Mutating a minibinder against a Bacillaceae site-specific integrase

Target, a site-specific integrase from Bacillaceae: MISSKKYWQSTHETIPAQTKMILNEYLLSLKMENKAVATIIKYRWILEKFLSECTTPLEKLTSNDVRRWLDEFSARRKPKTVDLVLATLSSFFYFCLDEEYMETTVMKKRWKPKIPQALPKYLDEFEYVRVKRTAE

Starting binder: SDDEEEEIRKIIYIFLVRIKMILSDILKNGDLSDEEREYYDDLFEEVMDIHDELFDDDEFAGAEEELQ

In silico complex, binder last:
Amino acid sequence: MISSKKYWQSTHETIPAQTKMILNEYLLSLKMENKAVATIIKYRWILEKFLSECTTPLEKLTSNDVRRWLDEFSARRKPKTVDLVLATLSSFFYFCLDEEYMETTVMKKRWKPKIPQALPKYLDEFEYVRVKRTAE
Amino acid sequence: SDDEEEEIRKIIYIFLVRIKMILSDILKNGDLSDEEREYYDDLFEEVMDIHDELFDDDEFAGAEEELQ
Repeated sequence: MISSKKYWQSTHETIPAQTKMILNEYLLSLKMENKAVATIIKYRWILEKFLSECTTPLEKLTSNDVRRWLDEFSARRKPKTVDLVLATLSSFFYFCLDEEYMETTVMKKRWKPKIPQALPKYLDEFEYVRVKRTAE
Repeated sequence: SDDEEEEIRKIIYIFLVRIKMILSDILKNGDLSDEEREYYDDLFEEVMDIHDELFDDDEFAGAEEELQ
């Protein structure tokens, strides 16, 4: 039987200690908000990868730093995973701003991918009506 | 029965969570090569996709007891 582990805690070896403390405060806040276990584990995976690969201190982090990492990470990932990364980073940086670990936002609103409209449902409602009118 | 199907689904849910936790334990190792790290990151993404296909985000949210 595998002993239980704190899924809301990072012990990643290459994340700087002060940054890891902030990450663990964030992950604990997700648990205290009753986020699903699977959600916290997904967010932890993304943040561990980001913070181990982009080691710029949070107080010096720029939008260009984040964009550069995001472009490299997303190049080989599924669109759903890119959406998860954007949501995760946005949530984490908002926490850092709110807790005053950062002074400025580093996420740009224009980075959020367009949510593809579900063609069978959403496109059907608006596009079907438009198409029917023009075909008359 | 519906009770048996739900218990099996819960077992699968916990199993997928534990696999992701094992992958995270591997990935925390600072000595992994870039190739090994890429392999385990890819595997984490695959397990995440399988989990998300089988379960909604809030399914079994109370399963925390079995993980602690």

Every structure and binding outcome described here is a computational prediction, not a measurement.

Q: Trial 1 makes G30S+F44L+E45Y+H51L in the parent, the best binder so far. G30 hydrogen-bonds through its backbone to target E13, F44 rests on target I41 and W45, E45 bonds to target R77, K78 and T81, and H51 touches target A38. Will the variant be predicted to engage the target more strongly?

A: No, far less strongly. No reliable complex emerges, and no single mutation can be blamed. The parent stays.

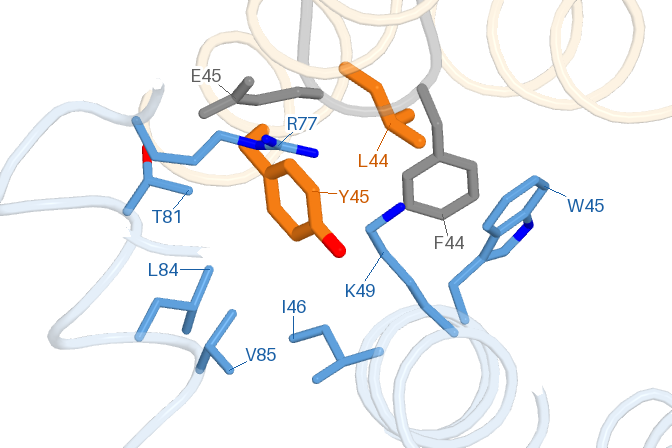
E45Y and F44L near target W45, R77 and T81, with old side chains gray, new ones orange and target residues blue. Here and below, any dashes link polar atoms that lie close in one sampled model; a bond that most other predictions lack is treated as absent in the text.

Q: Trial 2 is I22F, in helix 1, where isoleucine grazes target I2. Would it hurt the binder's modelled grip?

A: No, binding should hold steady. Phenylalanine finds no lasting partner, so its bulk seems to add nothing. The parent stays.

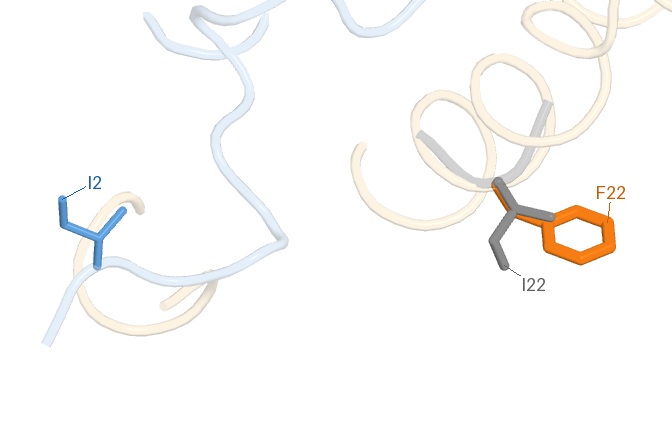
I22F beside target I2.

Q: Trial 3 is D25Y, replacing a helix 1 aspartate with no stable target contact. Would it disrupt predicted binding?

A: Yes, severely. No credible pose remains, and the parent stays. Lost contacts cannot explain this; perhaps the ring lacks room, or the negative charge matters.

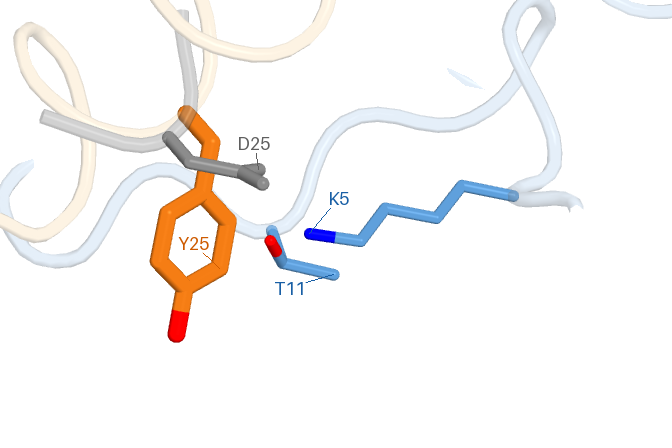
D25Y laid onto the parent's pose, near target K5 and T11.

Q: Trial 4 is D41A. This helix 2 aspartate hydrogen-bonds to target W45 and forms a salt bridge with target K49. Does the mutation make a weaker binder in the model?

A: Yes, much weaker, with no dependable pose. Alanine's methyl group can make neither bond, which probably accounts for the loss. The parent stays.

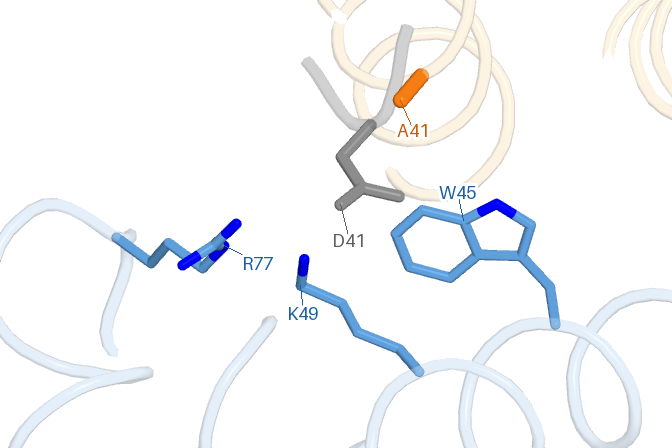
D41A near target W45, K49 and R77.

Q: Trial 5 is D52S, where the helix 2 aspartate forms salt bridges with target K42 and K80. Is the variant predicted to bind more strongly?

A: No, it appears to bind more weakly. S52 keeps only a backbone hydrogen bond to K80, and the binder shifts, losing bonds to target T11 and H12. Serine may be too short to hold K42. The parent stays.

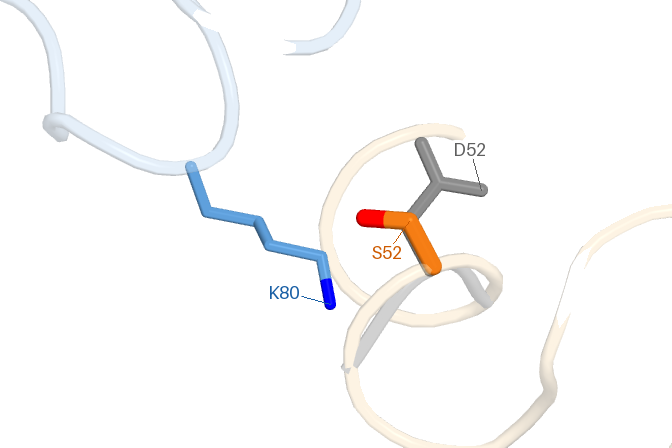
D52S near target K80, with the old binder laid onto the new pose.

Q: Trial 6 is I14L, at a helix 1 position without lasting target contact. Will it strengthen predicted engagement?

A: No, it stays about the same. Leucine makes no steady contact either, as suits a conservative swap away from the interface. The parent stays.

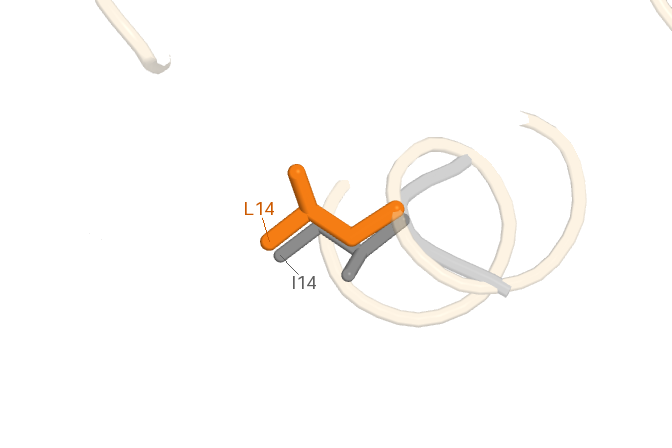
I14L, with no target residue close enough to draw.

Q: Trial 7 is E64D, shortening a helix 3 glutamate that leans on target V37. Would it hurt the predicted grip?

A: No, binding should hold steady. D64 hydrogen-bonds to target Y7 and pairs with target K31, apparently an even trade for the V37 contact. The parent stays.

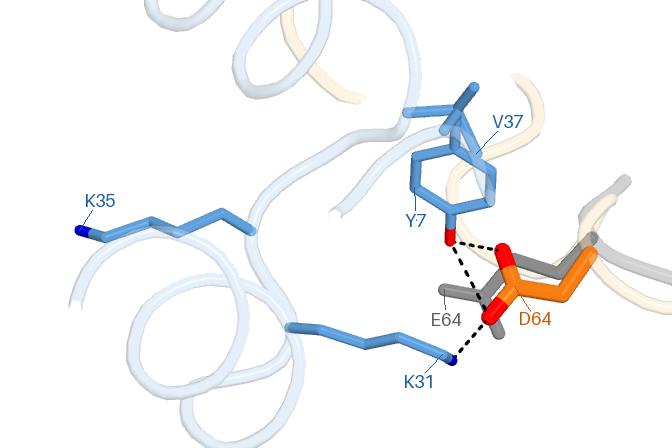
E64D among target Y7, K31 and V37.

Q: Trial 8 is D41N, at the aspartate that bonds to target W45 and K49. Would it disrupt modelled binding?

A: No, binding looks undisturbed. N41 loses the salt bridge but keeps the hydrogen bond to W45. Set beside D41A, this suggests that the hydrogen bond matters more than the charge. The parent stays.

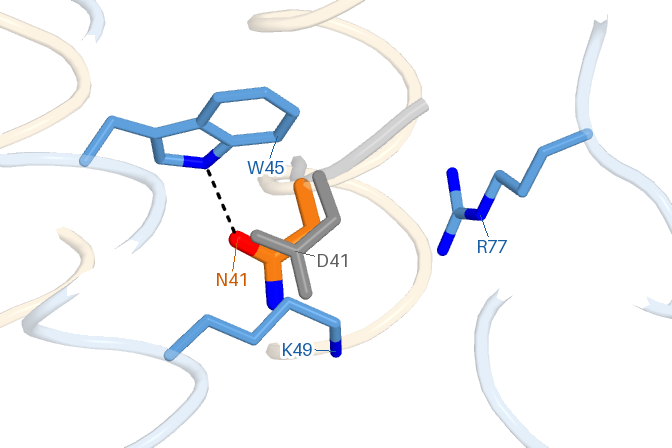
D41N near target W45 and K49.

Q: Trial 9 is Y13L+M21N+D25Q+E46Q. Y13 brushes target V37 and A38, M21 lies against target K5 and I41, and D25 and E46 have no steady partners. Does this make a weaker binder in the model?

A: Yes, far weaker, and no convincing complex forms. Losing M21's nonpolar packing or D25's charge could contribute, but the effects cannot be separated. The parent stays.

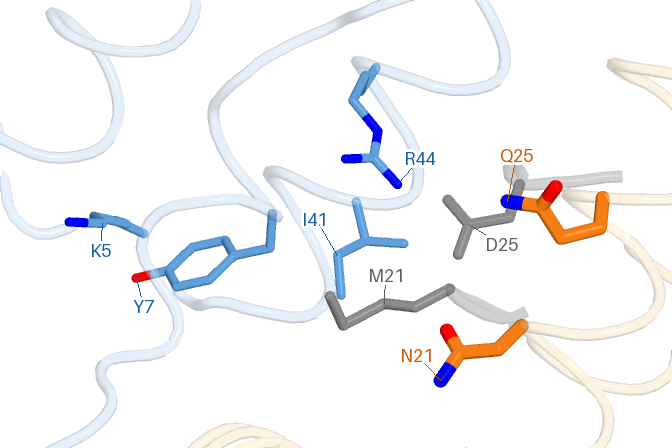
M21N and D25Q near target K5, Y7, I41 and R44.

Q: Trial 10 is L27E, in helix 1, where the leucine's backbone hydrogen-bonds to target H12. Is the variant predicted to bind more strongly?

A: No, it appears far weaker, with no trustworthy pose. Glutamate has the same backbone, so that bond alone is no explanation. A charge may be unwelcome near target W45 and E48, or may unsettle the binder's fold. The parent stays.

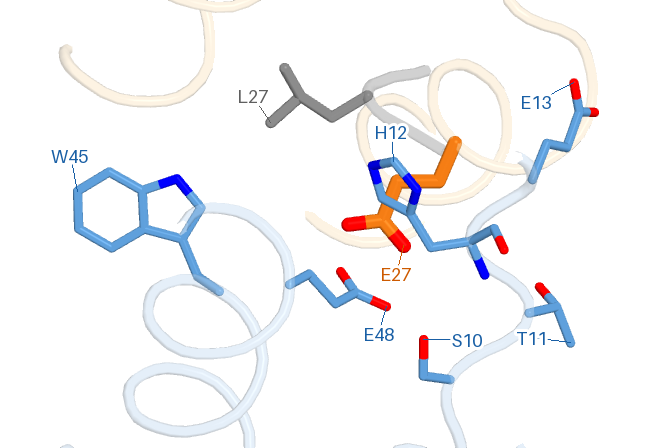
L27E laid onto the parent's pose, near target H12, W45 and E48.

Q: Trial 11 is F44Q, replacing the helix 2 ring that rests on target I41 and W45. Will the binder be predicted to engage more strongly?

A: No, about as strongly. Q44 still lies against W45, while binder M48 picks up I41 and leaves target T81 and L84. That repacking may make the ring dispensable. The parent stays.

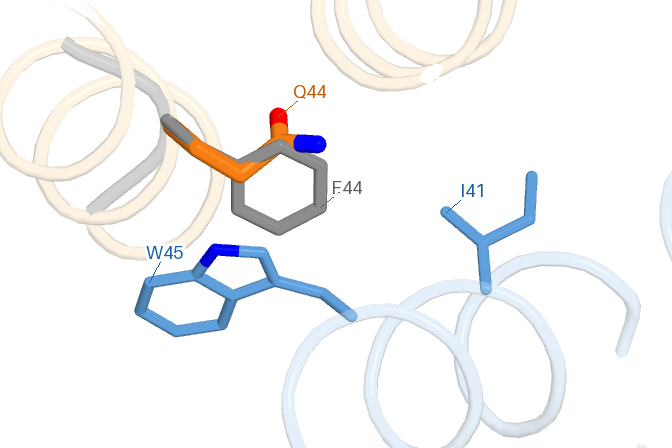
F44Q beside target I41 and W45.

Q: Trial 12 is K28Q. This helix 1 lysine hydrogen-bonds to target T11, touches target H12 and pairs backbones with target E13. Would the mutation hurt the modelled grip?

A: No, it should improve it, and the variant becomes the parent. Q28 keeps those contacts and adds hydrogen bonds to the target's T11 backbone and E48, while binder S24 and D25 engage target R44. An amide both donates and accepts hydrogen bonds, which probably suits this polar site.

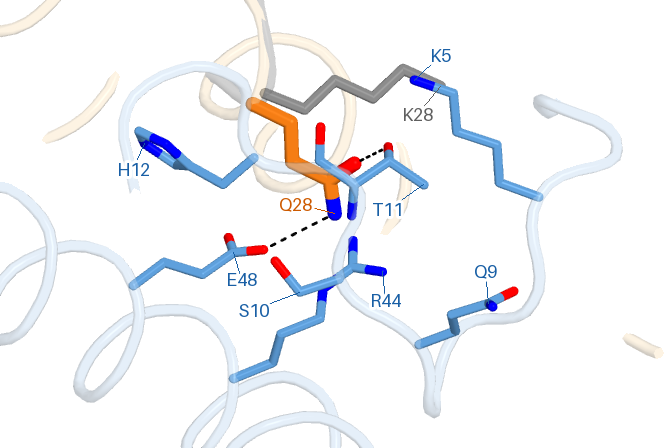
K28Q near target T11, H12, R44 and E48, with the old binder laid onto the new pose.

Q: Trial 13 is Y13S, where the helix 1 tyrosine only skims target A38. Would it disrupt predicted binding?

A: No, it enhances predicted binding and joins the parent. S13 has no steady target contact, but in helix 3, binder A61 gains target A36 and binder E65 gains target K31, while binder E64 loses contacts. Removing the ring may let that helix settle differently.

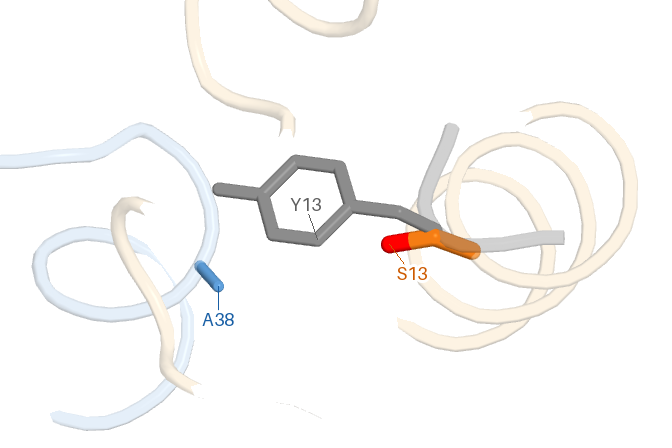
Y13S near target A38.

Q: Trial 14 is K20M. This helix 1 lysine lightly touches target A38, I41 and K42. Does the mutation make a weaker binder in the model?

A: No, predicted binding is unchanged. M20 rests against K42, but binder F44 loses target I41, so gains and losses may cancel. The parent stays.

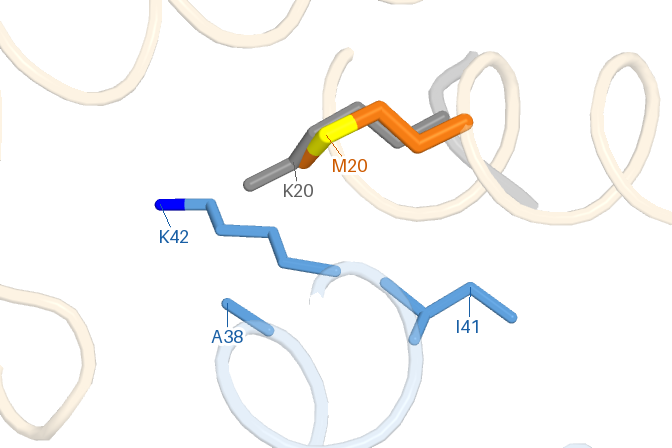
K20M near target A38, I41 and K42.

Q: Trial 15 is K20M+M21H+D52N+E65R. K20 grazes target A38, I41 and K42, M21 sits on target Y7 and I41, D52 pairs with target K42, and E65 contacts target Y7, K31 and V37. Is the variant predicted to bind more strongly?

A: Yes, it appears to, and all four mutations join the parent. M20 rests on K42. H21 keeps methionine's partners, adds target S3 and hydrogen-bonds to the target's K5 backbone. N52 hydrogen-bonds to K42, which serine did not, and R65 bonds to target N34 and K35. The new hydrogen bonds plausibly help, but no mutation can take sole credit, and K20M alone was neutral.

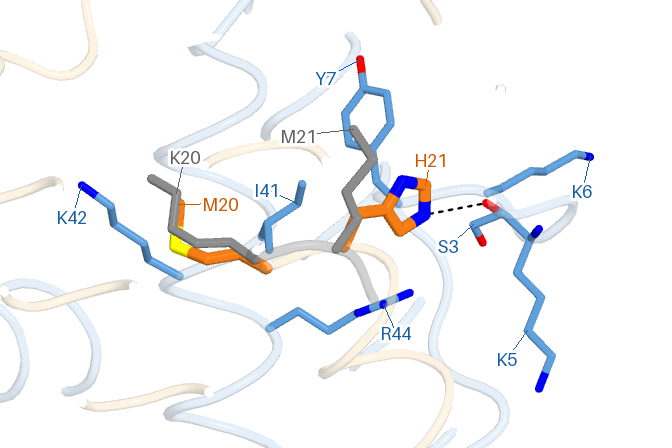
M21H and K20M near target S3, K5, Y7, I41 and K42.

Q: Trial 16 is E53G, at a helix 2 glutamate just within reach of target K80. Will it strengthen predicted engagement?

A: No, it stays about the same. Glycine has no stable target contact, suggesting that the glutamate contributes little. The parent stays.

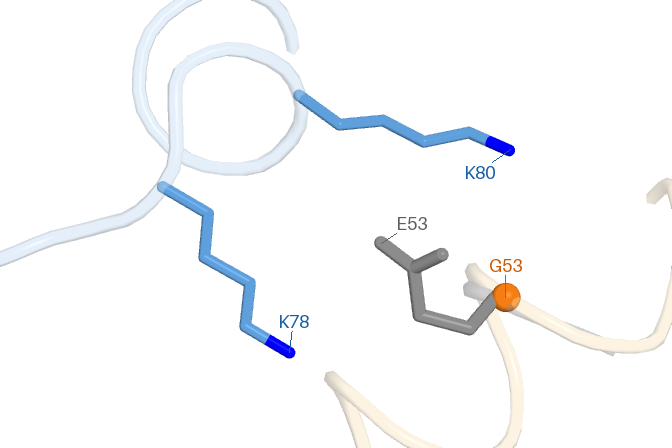
E53G near target K78 and K80.

Q: Trial 17 is R65K. This helix 3 arginine hydrogen-bonds to target N34 and to the backbones of target N34 and K35. Would the mutation hurt the predicted grip?

A: No, binding should hold steady. K65 keeps the N34 bonds, drops K35 and touches target V37, so either long, basic side chain seems to serve. The parent stays.

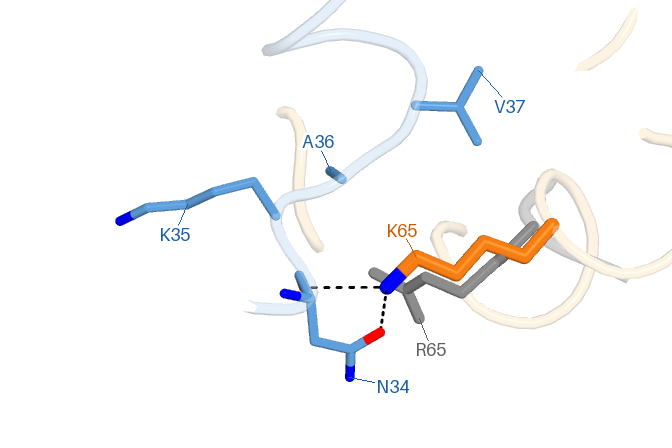
R65K beside target N34, K35 and V37.

Q: Trial 18 is E53K, reversing the charge of the glutamate that grazes target K80. Would it disrupt modelled binding?

A: No, binding looks undisturbed. K53 makes no lasting contact and, like glycine, suggests a position peripheral to the interface. The parent stays.

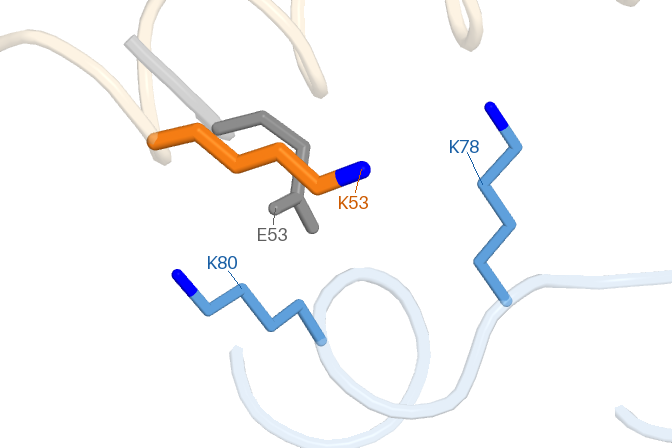
E53K near target K78 and K80.

The best design is that of trial 15, carrying Y13S+K20M+M21H+K28Q+D52N+E65R, and it is predicted to bind far better than the start.

Final binder: SDDEEEEIRKIISIFLVRIMHILSDILQNGDLSDEEREYYDDLFEEVMDIHNELFDDDEFAGAERELQ

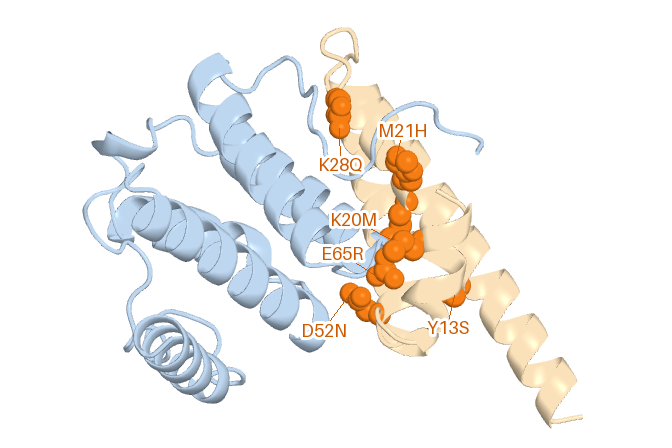
The final complex, target pale blue and binder pale orange, with side chains that differ from the start as orange spheres.

The predictions favor a binder that covers the target's nonpolar V37, I41, W45 and L84 and surrounds them with hydrogen bonds. Binder V17, H21, F44 and M48 supply the cover, although glutamine is tolerated at 44. The clearest preferences are glutamine at binder 28, for target T11 and E48, and aspartate or asparagine at 41, for target W45. Small serine is favored over tyrosine at 13.

The best model also has aspartate at binder 25 for target R44, a side chain at 52 that can bond to target K42, and arginine at 65 for target N34, where lysine does as well. Binder positions 14, 22, 53 and 64 tolerate the changes tried. The predictions argue against tyrosine at 25, glutamate at 27, alanine at 41 and serine at 52.